Client: My target is an alpha-D-phosphohexomutase alpha/beta/alpha domain-containing protein from Nitrospiraceae, possibly just one domain of it.

Target: MGLRLVEHTKKEEGVTINPAIFREYDIRGIWGKDLTEEVIEKTGRAFAFYLRNTLQKEKIKISIGRDVRLSSITLFHALSRGLLKSGIDVVDIGVCPTPLQYFSLFHLPVDGGVMITGSHNPPEFNGMKLSVGKETIYGEKIQNIKRIIEQGNFINGEGTIGAYEIIPAYREYLKKDFAQLGGIKVVVDAGKWYRRPCCASSDERPRL

Starting antibody Fv: VH: EVQLQQSGTVLARPGTSVKMSCKASGYTSTFYGVHWVKQRPGQGLEWIGSIYTNSGEINYKQKFKGKAKLTAVTSASTAYMEVNSLTNEDSAVYYCTRVALLFGLAYWGQGTLVTVSA VL: DIQMTQTTSSLSASLGDRVTIGCRASQDIGGDLNWYQQKPDGAVRLLIYYASYLHSGVPSRFSGSGSGTHFSLTISNLEQEDIGTYFCHQVYNGRLTFGSGTKLEIK

Here is the predicted structure of the unmutated complex.
């Protein structure tokens, strides 16, 4: 006895999808009304089909990041189910800012990604931005996702999911740039010395 | 850091079953489940199966279907493996491990030693 | 099933040596190959993921290379702590397969 979308089940073959969620630059709407687990799972299935046909690769990996909204974790699970059932591997980069999801496209050997974010919308909204390769899809490419859902053109497969901590990776990337400015680190160490005449957490040489 | 704490050593009689646990702790936002790996004395690592809580998928190596049963309690970040109809061939160290880092087994439990003897 | 072959079962080397351990897959697996070290006490750790990416905290003297069907783990400047057994592992599909392992000993 699962949840049923009574308002959208007048068709005998499936859920009716609000076409207004397929926007120029993203897929976006009200969680629980426009964006349900069933709709998002089908979106994952459709994105997998789109990726396979666009990239012509047998094994495809994508990164998925999300914001802190309560609905974002539920969208993530539903989207991941659709992708995994379609044979797409998912790299969960966790809660992160949108720029770090874009960073993942360059830093990791992934074939695309998704950022789940409500952006500046009120709390009941959410959405997702889709990338193929290193570029976000938009316009007719998003409308193709809608068409694939409507046609039911899905692929089947067994994908896997695993976490990757993108924030530590980004910090290490920044440290490489900062290390090339080694003089800055030396100044910080000297400042520490002036503030404690005797000790840090360890013994000072003057005591010996 | 993420840690996997496994249940302790088991001494078991032939024909019985054993249920072992693997509890994840540390700073992780999502528990997906685990992979289980068997190692007999002096032998290599053998994959038993996996449980993924987000997709509902449970996969077994063919020889372990019906022999091992994988379950998980997502809210407790704990996975379980039950091995039934124990024989001497089941005497091994059993590891749980989690996938991260582009599908590497990045986190390993300390292993559970199971010894089956009359 | 994808078979992973490590033809060298054991290897002896001296401190400071450069050591290379090979692994072959029975089919093209792209970069979906990992390397693990198992210490003599049984502890296992990930060294290399996706054929060549170094795991955090692993010394830079470890490196991985290869793609498709042929892969290598290299230890440059062998140290005493590198004693253990090294396993390759495919993650191309959800039915994971390990190589048989290569035991490394110091002379």
């Amino acid at each position: 006895m699962g949840l049923r979308l009574v308002e959208h089940t007048k068709k005998e073959e499936g859920v009716t999808i609000n076409p207004a969620i397929f926007r120029e630059y993203d897929i976006r709407g009200i969680w629980g009304k426009d964006l349900t687990e069933e709709v998002i799972e089908k979106t994952g299935r459709a994105f997998a089909f789109y990726l396979r046909n666009t990239l012509q690769k047998e094994k495809i990996k994508i990164s998925i990041g999300r914001d802190v909204r309560l609905s974002s974790i539920t969208l993530f699970h539903a989207l991941s189910r659709g992708l995994l059932k379609s044979g797409i591997d998912v790299v969960d980069i966790g809660v992160c800012p949108t720029p770090l999801q874009y960073f993942s496209l360059f830093h990791l050997p992934v074939d695309g990604g998704v950022m789940i974010t409500g952006s500046h919308n009120p709390p009941e909204f959410n959405g997702m931005k889709l990338s193929v390769g290193k570029e976000t899809i938009y316009g007719e490419k998003i409308q193709n996702i809608k068409r694939i859902i409507e046609q039911g053109n899905f692929i089947n497969g067994e994908g896997t999911i695993g976490a990757y901590e993108i924030i530590p990776a980004y910090r290490e990337y920044l440290k490489k740039d900062f290390a090339q400015l080694g003089g800055i680190k030396v100044v910080v160490d000297a400042g520490k010395w002036y503030r404690r005449p005797c000790c840090a957490s360890s013994d000072e040489r003057p005591r010996l | 850091e993420v840690q996997l704490q496994q249940s302790g050593t088991v001494l078991a009689r032939p024909g019985t079953s054993v249920k072992m646990s693997c509890k994840a702790s540390g700073y992780t936002s999502t528990f997906y489940g685990v992979h289980w790996v068997k190692q007999r004395p002096g032998q290599g690592l053998e994959w038993i199966g996996s449980i993924y809580t987000n997709s509902g998928e449970i996969n077994y190596k063919q020889k372990f279907k019906g022999k091992a049963k994988l379950t998980a309690v997502t809210s407790a970040s704990t996975a379980y493996m039950e091995v039934n109809s124990l024989t001497n061939e089941d005497s091994a160290v059993y590891y749980c491990t989690r996938v991260a880092l582009l599908f590497g087994l990045a986190y390993w439990g300390q292993g559970t030693l199971v010894t089956v003897s009359a | 099933d994808i078979q992973m072959t490590q033809t060298t079962s054991s290897l002896s080397a001296s401190l400071g040596d450069r050591v290379t351990i090979g692994c072959r897959a029975s089919q093209d697996i792209g970069g979906d190959l990992n390397w693990y070290q198992q210490k003599p006490d049984g502890a296992v750790r990930l060294l290399i993921y996706y054929a060549s990416y170094l795991h955090s905290g692993v010394p830079s003297r470890f490196s991985g290379s290869g793609s498709g069907t042929h892969f290598s783990l290299t230890i440059s400047n062998l140290e005493q702590e590198d004693i253990g057994t090294y396993f390759c592992h495919q993650v191309y599909n959800g039915r994971l397969t390990f190589g048989s392992g290569t035991k490394l000993e110091i002379k």

How does the antibody sit?

Consultant: Structures and the effect of each replacement are inferred from predictions, not measured. Numbering is sequential along each chain, and residues without a VH or VL label are the target's. The third VH loop lies against the strands carrying Val91 and Ile161, with VH Leu101 hydrogen-bonded to Ala163, backbone to backbone. VL contributes salt bridges to Lys61 and Glu158. This design is the template until a candidate outranks it.

Client: What does VH p.Phe103Asn do?

Consultant: The original ring rests against Lys61, Asp89, Val90, Val91, Thr160 and Ile161. The candidate ranks far lower and has no reliable pose. A small polar amide probably cannot cover this partly hydrophobic strand surface.

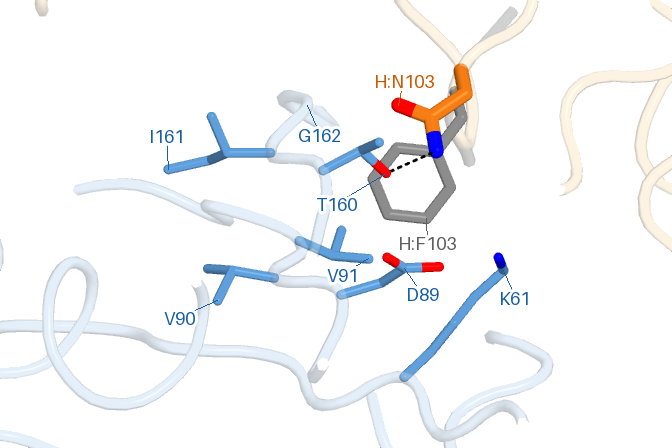
VH p.Phe103Asn near Lys61, Val91 and Ile161, with the old side chain gray, the new one orange and target residues blue. Only one of the repeated predictions is pictured each time, with dashes for its possible hydrogen bonds; the text follows the consensus of the predictions, so the two can differ.

Client: What about VH p.Ser29Arg with VL p.Asp32Asn?

Consultant: VH Ser29 grazes Arg66, while VL Asp32 forms the salt bridge to Lys61. Predicted affinity decreases sharply, and placement becomes uncertain. Either removing the negative charge or bringing two arginines together could be responsible.

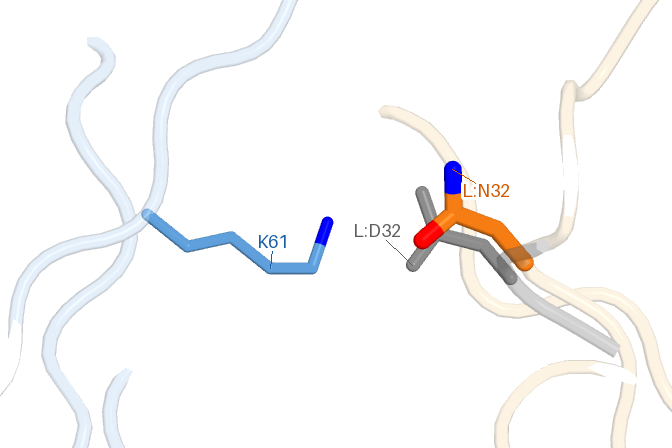
VL p.Asp32Asn beside Lys61, with the variant overlaid on the earlier pose.

Client: And VL p.Tyr50Trp?

Consultant: This tyrosine, in the second VL loop, leans on Pro109. The candidate is predicted to bind much worse. Its contacts are unresolved, but the larger indole may not fit where tyrosine meets the proline ring.

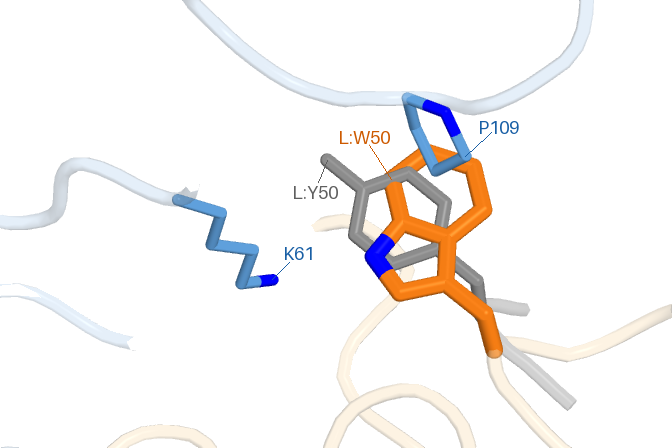
VL p.Tyr50Trp with Lys61 and Pro109.

Client: Suppose VL p.Tyr49Phe and VL p.Tyr53Phe come together?

Consultant: VL Tyr49, in the framework, brushes Tyr164, and VL Tyr53 lightly contacts His107 and Pro109. The pair ranks far lower, without a dependable pose. Only hydroxyls are removed, and those faint contacts don't explain the loss.

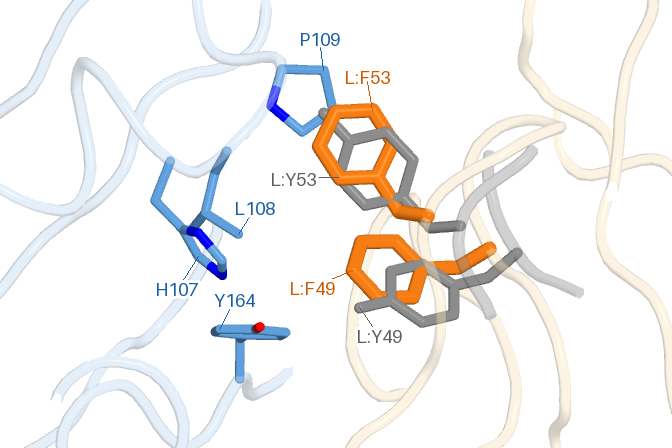
VL p.Tyr49Phe and VL p.Tyr53Phe near His107, Pro109 and Tyr164.

Client: And VL p.Tyr49Phe alone, at that light Tyr164 contact?

Consultant: It is predicted to diminish binding, again leaving placement uncertain. This hydroxyl seems to matter, and the milder loss suggests that VL p.Tyr53Phe adds to the damage in the pair.

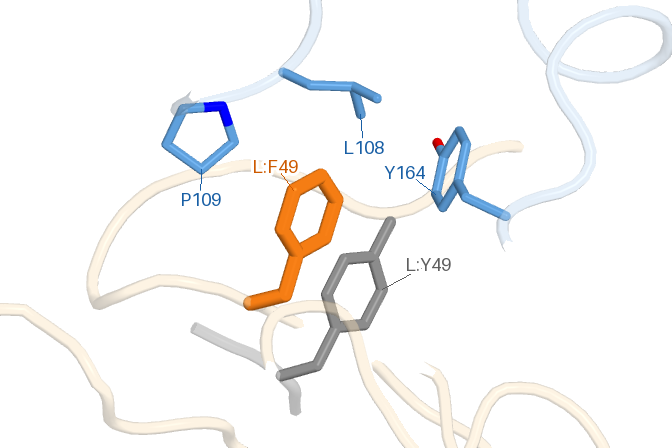
VL p.Tyr49Phe with Leu108, Pro109 and Tyr164.

Client: What if VL p.Tyr50Ile replaces the ring on Pro109?

Consultant: Predicted affinity decreases steeply, and no trustworthy pose emerges. Since both a larger ring and a branched aliphatic group fare badly, the site probably prefers tyrosine's shape or hydroxyl.

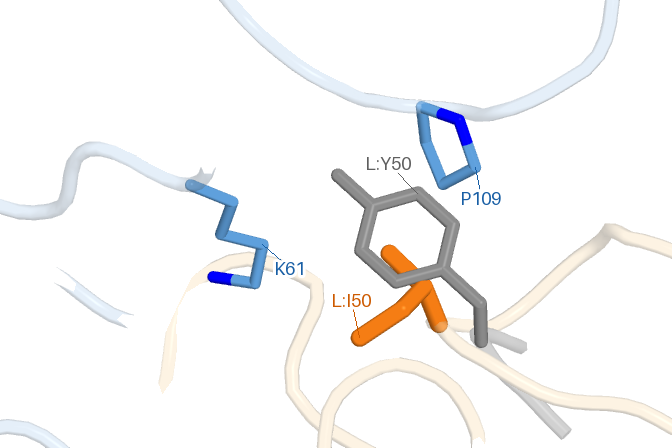
VL p.Tyr50Ile with Lys61 and Pro109.

Client: How does VH p.Ser55Ala fare?

Consultant: The serine, in the second VH loop, skims helix residues Arg81 and Leu84. This candidate ranks far higher and becomes the template. The pose shifts, with alanine lightly touching Phe76, His77, Ser80, Arg81 and Ile161. VH Asn54 settles against Ile73 and Phe76, and VH Gly56 gains a backbone hydrogen bond to His77, though VH Phe103 leaves Val90. Shedding the hydroxyl may let the loop lie more comfortably against the helix.

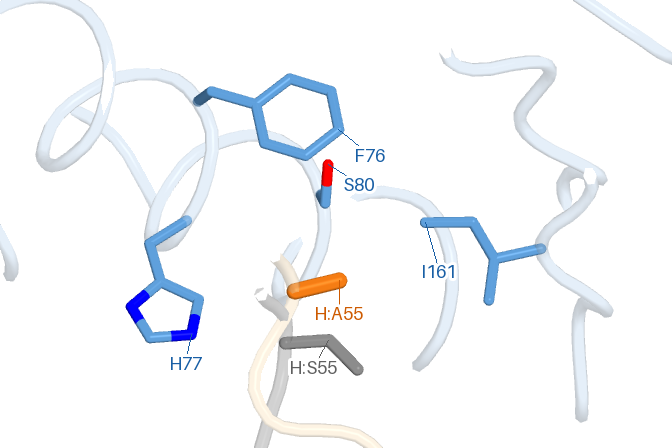
VH p.Ser55Ala near Phe76, His77 and Ser80, with the old binder overlaid on the new pose.

Client: What follows from VH p.Asn54Gly with VL p.Leu96Trp?

Consultant: Besides touching Ile73 and Phe76, VH Asn54 has a backbone hydrogen bond to His77. VL Leu96 has no consistent contact. The pair is predicted to boost binding, and both are kept. In another shift of pose, the tryptophan meets Thr160 while the glycine only grazes His77 and Arg81. VH Ala55 gains packing and a backbone hydrogen bond with Arg81, and VH Gly56 loses its bond to His77. Loop flexibility, the new ring or both could account for the gain.

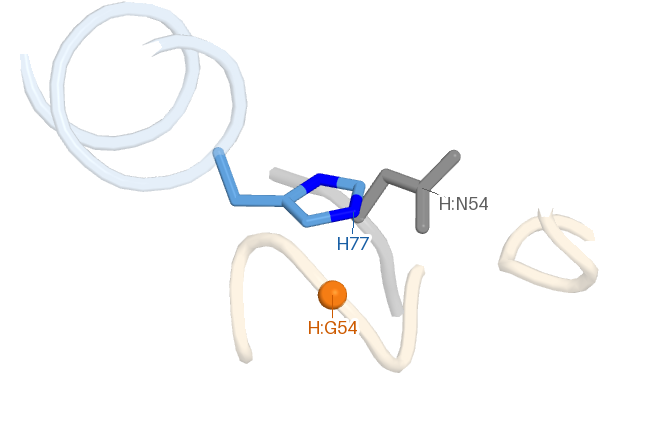
VH p.Asn54Gly beside His77, with the old binder overlaid on the new pose.

Client: And VH p.Leu102Pro with VL p.Tyr53Lys?

Consultant: VH Leu102 nestles among Val91, Leu108, Pro109 and Tyr164 and pairs its backbone with Ala163. VL Tyr53 now lacks a stable contact. The candidate is predicted to bind far worse, with no reliable placement. Proline has no amide hydrogen and could break that pairing, although the lysine may contribute.

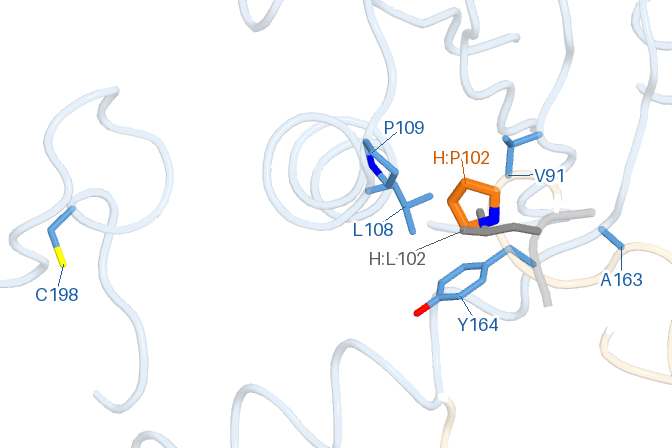
VH p.Leu102Pro among Val91, Leu108, Pro109, Ala163 and Tyr164.

Client: What does VL p.Leu54Arg do?

Consultant: The leucine makes no lasting contact, and predicted affinity is essentially unchanged, so the template stays. Arginine doesn't engage the target either, which probably explains the tolerance.

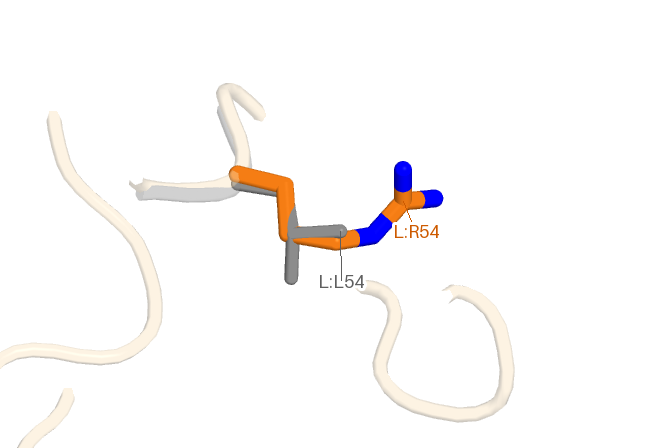
VL p.Leu54Arg, with no target residue close enough to draw.

Client: How about VH p.Phe103Ile with VL p.Tyr92Asn?

Consultant: VH Phe103 covers its strand patch, now including Gly162, and VL Tyr92 lies against Lys59. The pair ranks much lower, and its pose is uncertain. Losing either broad aromatic face could be the cause.

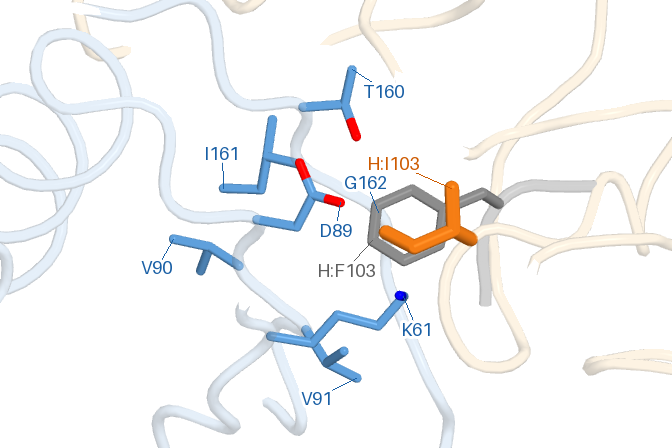
VH p.Phe103Ile near Lys61, Val91 and Ile161.

Client: And VL p.Tyr53Trp, where the tyrosine has no stable contact?

Consultant: Predicted affinity increases, making this the template. Tryptophan reaches Leu108, Pro109 and Tyr164, and VL Tyr49 now presses on Tyr164, though VH Ala55 loses its hydrogen bond to Arg81. The benefit probably comes from a ring that extends farther than tyrosine's or phenylalanine's.

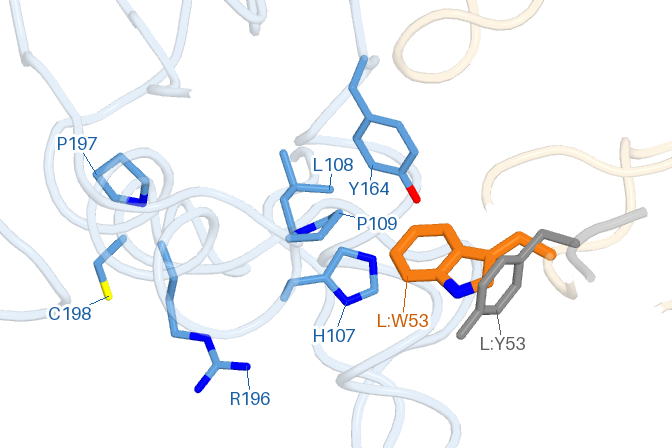
VL p.Tyr53Trp near Leu108, Pro109 and Tyr164.

Client: What happens with VH p.Ala55Phe and VH p.Phe103Leu?

Consultant: VH Ala55 rests on Arg81, and VH Phe103 spans the strands. Together the replacements are predicted to diminish binding greatly. The new phenylalanine finds His77, Leu84 and Ile161, but the leucine retains only Thr160, and VL Tyr92 loses a hydrogen bond to Glu58. Lost strand coverage is a likely cause, though bulk at the helix may also hurt.

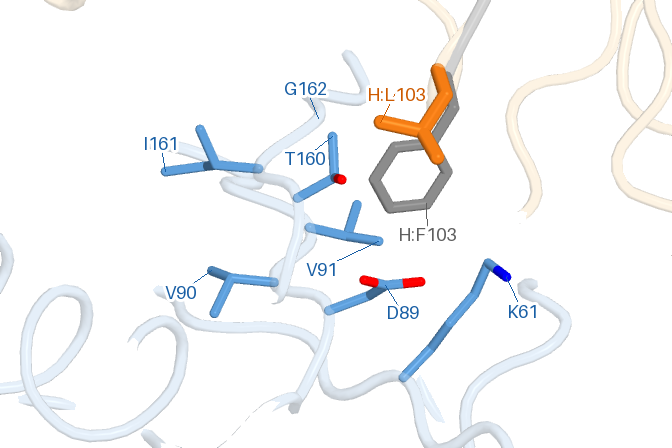
VH p.Phe103Leu near Lys61, Val91 and Thr160.

Client: And VL p.Asp32Ser, at the salt bridge with Lys61?

Consultant: It ranks far lower and yields no dependable pose. Neither serine nor the earlier asparagine is charged, so this single replacement strengthens the inference that Lys61 needs an acidic partner.

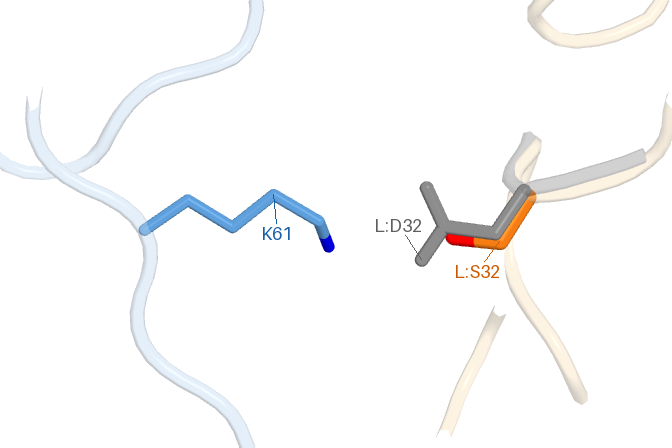
VL p.Asp32Ser beside Lys61, with the variant overlaid on the earlier pose.

Client: What about VH p.Phe31Leu with VH p.Glu57Val?

Consultant: VH Phe31 brushes Asp92 and Ile161, while VH Glu57 lies against Leu84 and Lys85. The candidate is predicted to bind better and becomes the template. Valine sits on Arg81 and Leu84, and leucine skims Arg66, Ile73, His77 and Asp92. Glu158 gains packing from VH Asn59 and a salt bridge from VH Lys65, and VL Val91 adds a backbone hydrogen bond to Lys61. Valine may suit the helix's nonpolar surface, but neither replacement is tested alone.

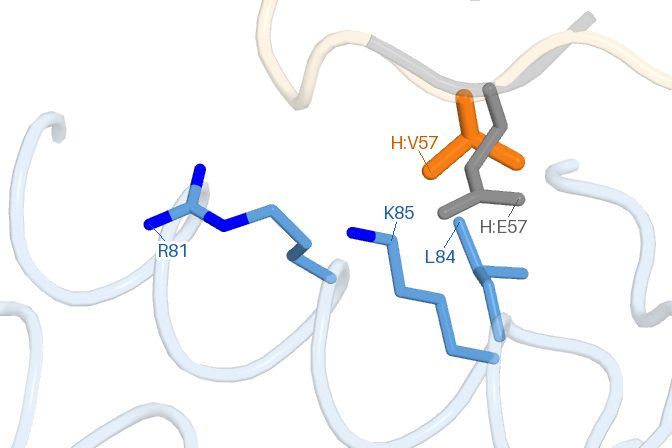
VH p.Glu57Val with Arg81, Leu84 and Lys85.

Client: Which design ranks highest overall?

Consultant: That one, far above the start. It carries VH p.Phe31Leu, p.Asn54Gly, p.Ser55Ala and p.Glu57Val, plus VL p.Tyr53Trp and p.Leu96Trp, and its interface is confidently predicted.

Final design: VH: EVQLQQSGTVLARPGTSVKMSCKASGYTSTLYGVHWVKQRPGQGLEWIGSIYTGAGVINYKQKFKGKAKLTAVTSASTAYMEVNSLTNEDSAVYYCTRVALLFGLAYWGQGTLVTVSA VL: DIQMTQTTSSLSASLGDRVTIGCRASQDIGGDLNWYQQKPDGAVRLLIYYASWLHSGVPSRFSGSGSGTHFSLTISNLEQEDIGTYFCHQVYNGRWTFGSGTKLEIK

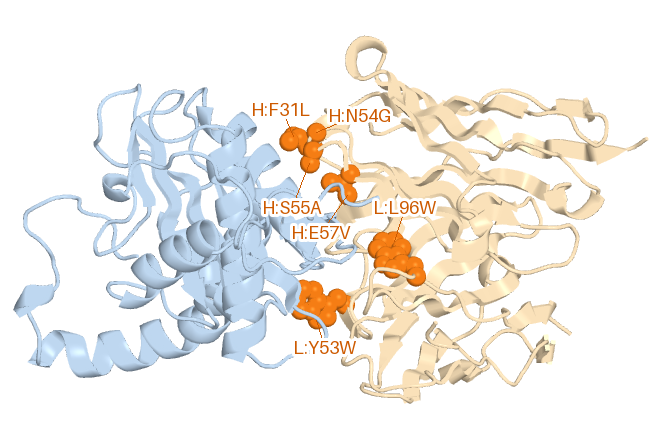
The whole final complex, with the target pale blue, the binder pale orange and side chains that differ from the start as orange spheres.

Client: So what does this target want from a binder?

Consultant: At the core, the predictions favor phenylalanine at VH 103 across the strands, leucine at VH 102 with its backbone paired to Ala163, and aspartate at VL 32 opposite Lys61. Around Pro109 and Tyr164, they favor tyrosines at VL 49 and 50 and tryptophan at VL 53. Against the helix, they prefer a small nonpolar alanine at VH 55. VH Leu31, VH Gly54, VH Val57 and VL Trp96 have support only in pairs. The predictions argue against removing the VH 103 ring, neutralizing VL 32, reshaping VL 50 or dropping the VL 49 hydroxyl, and, less certainly, against proline at VH 102.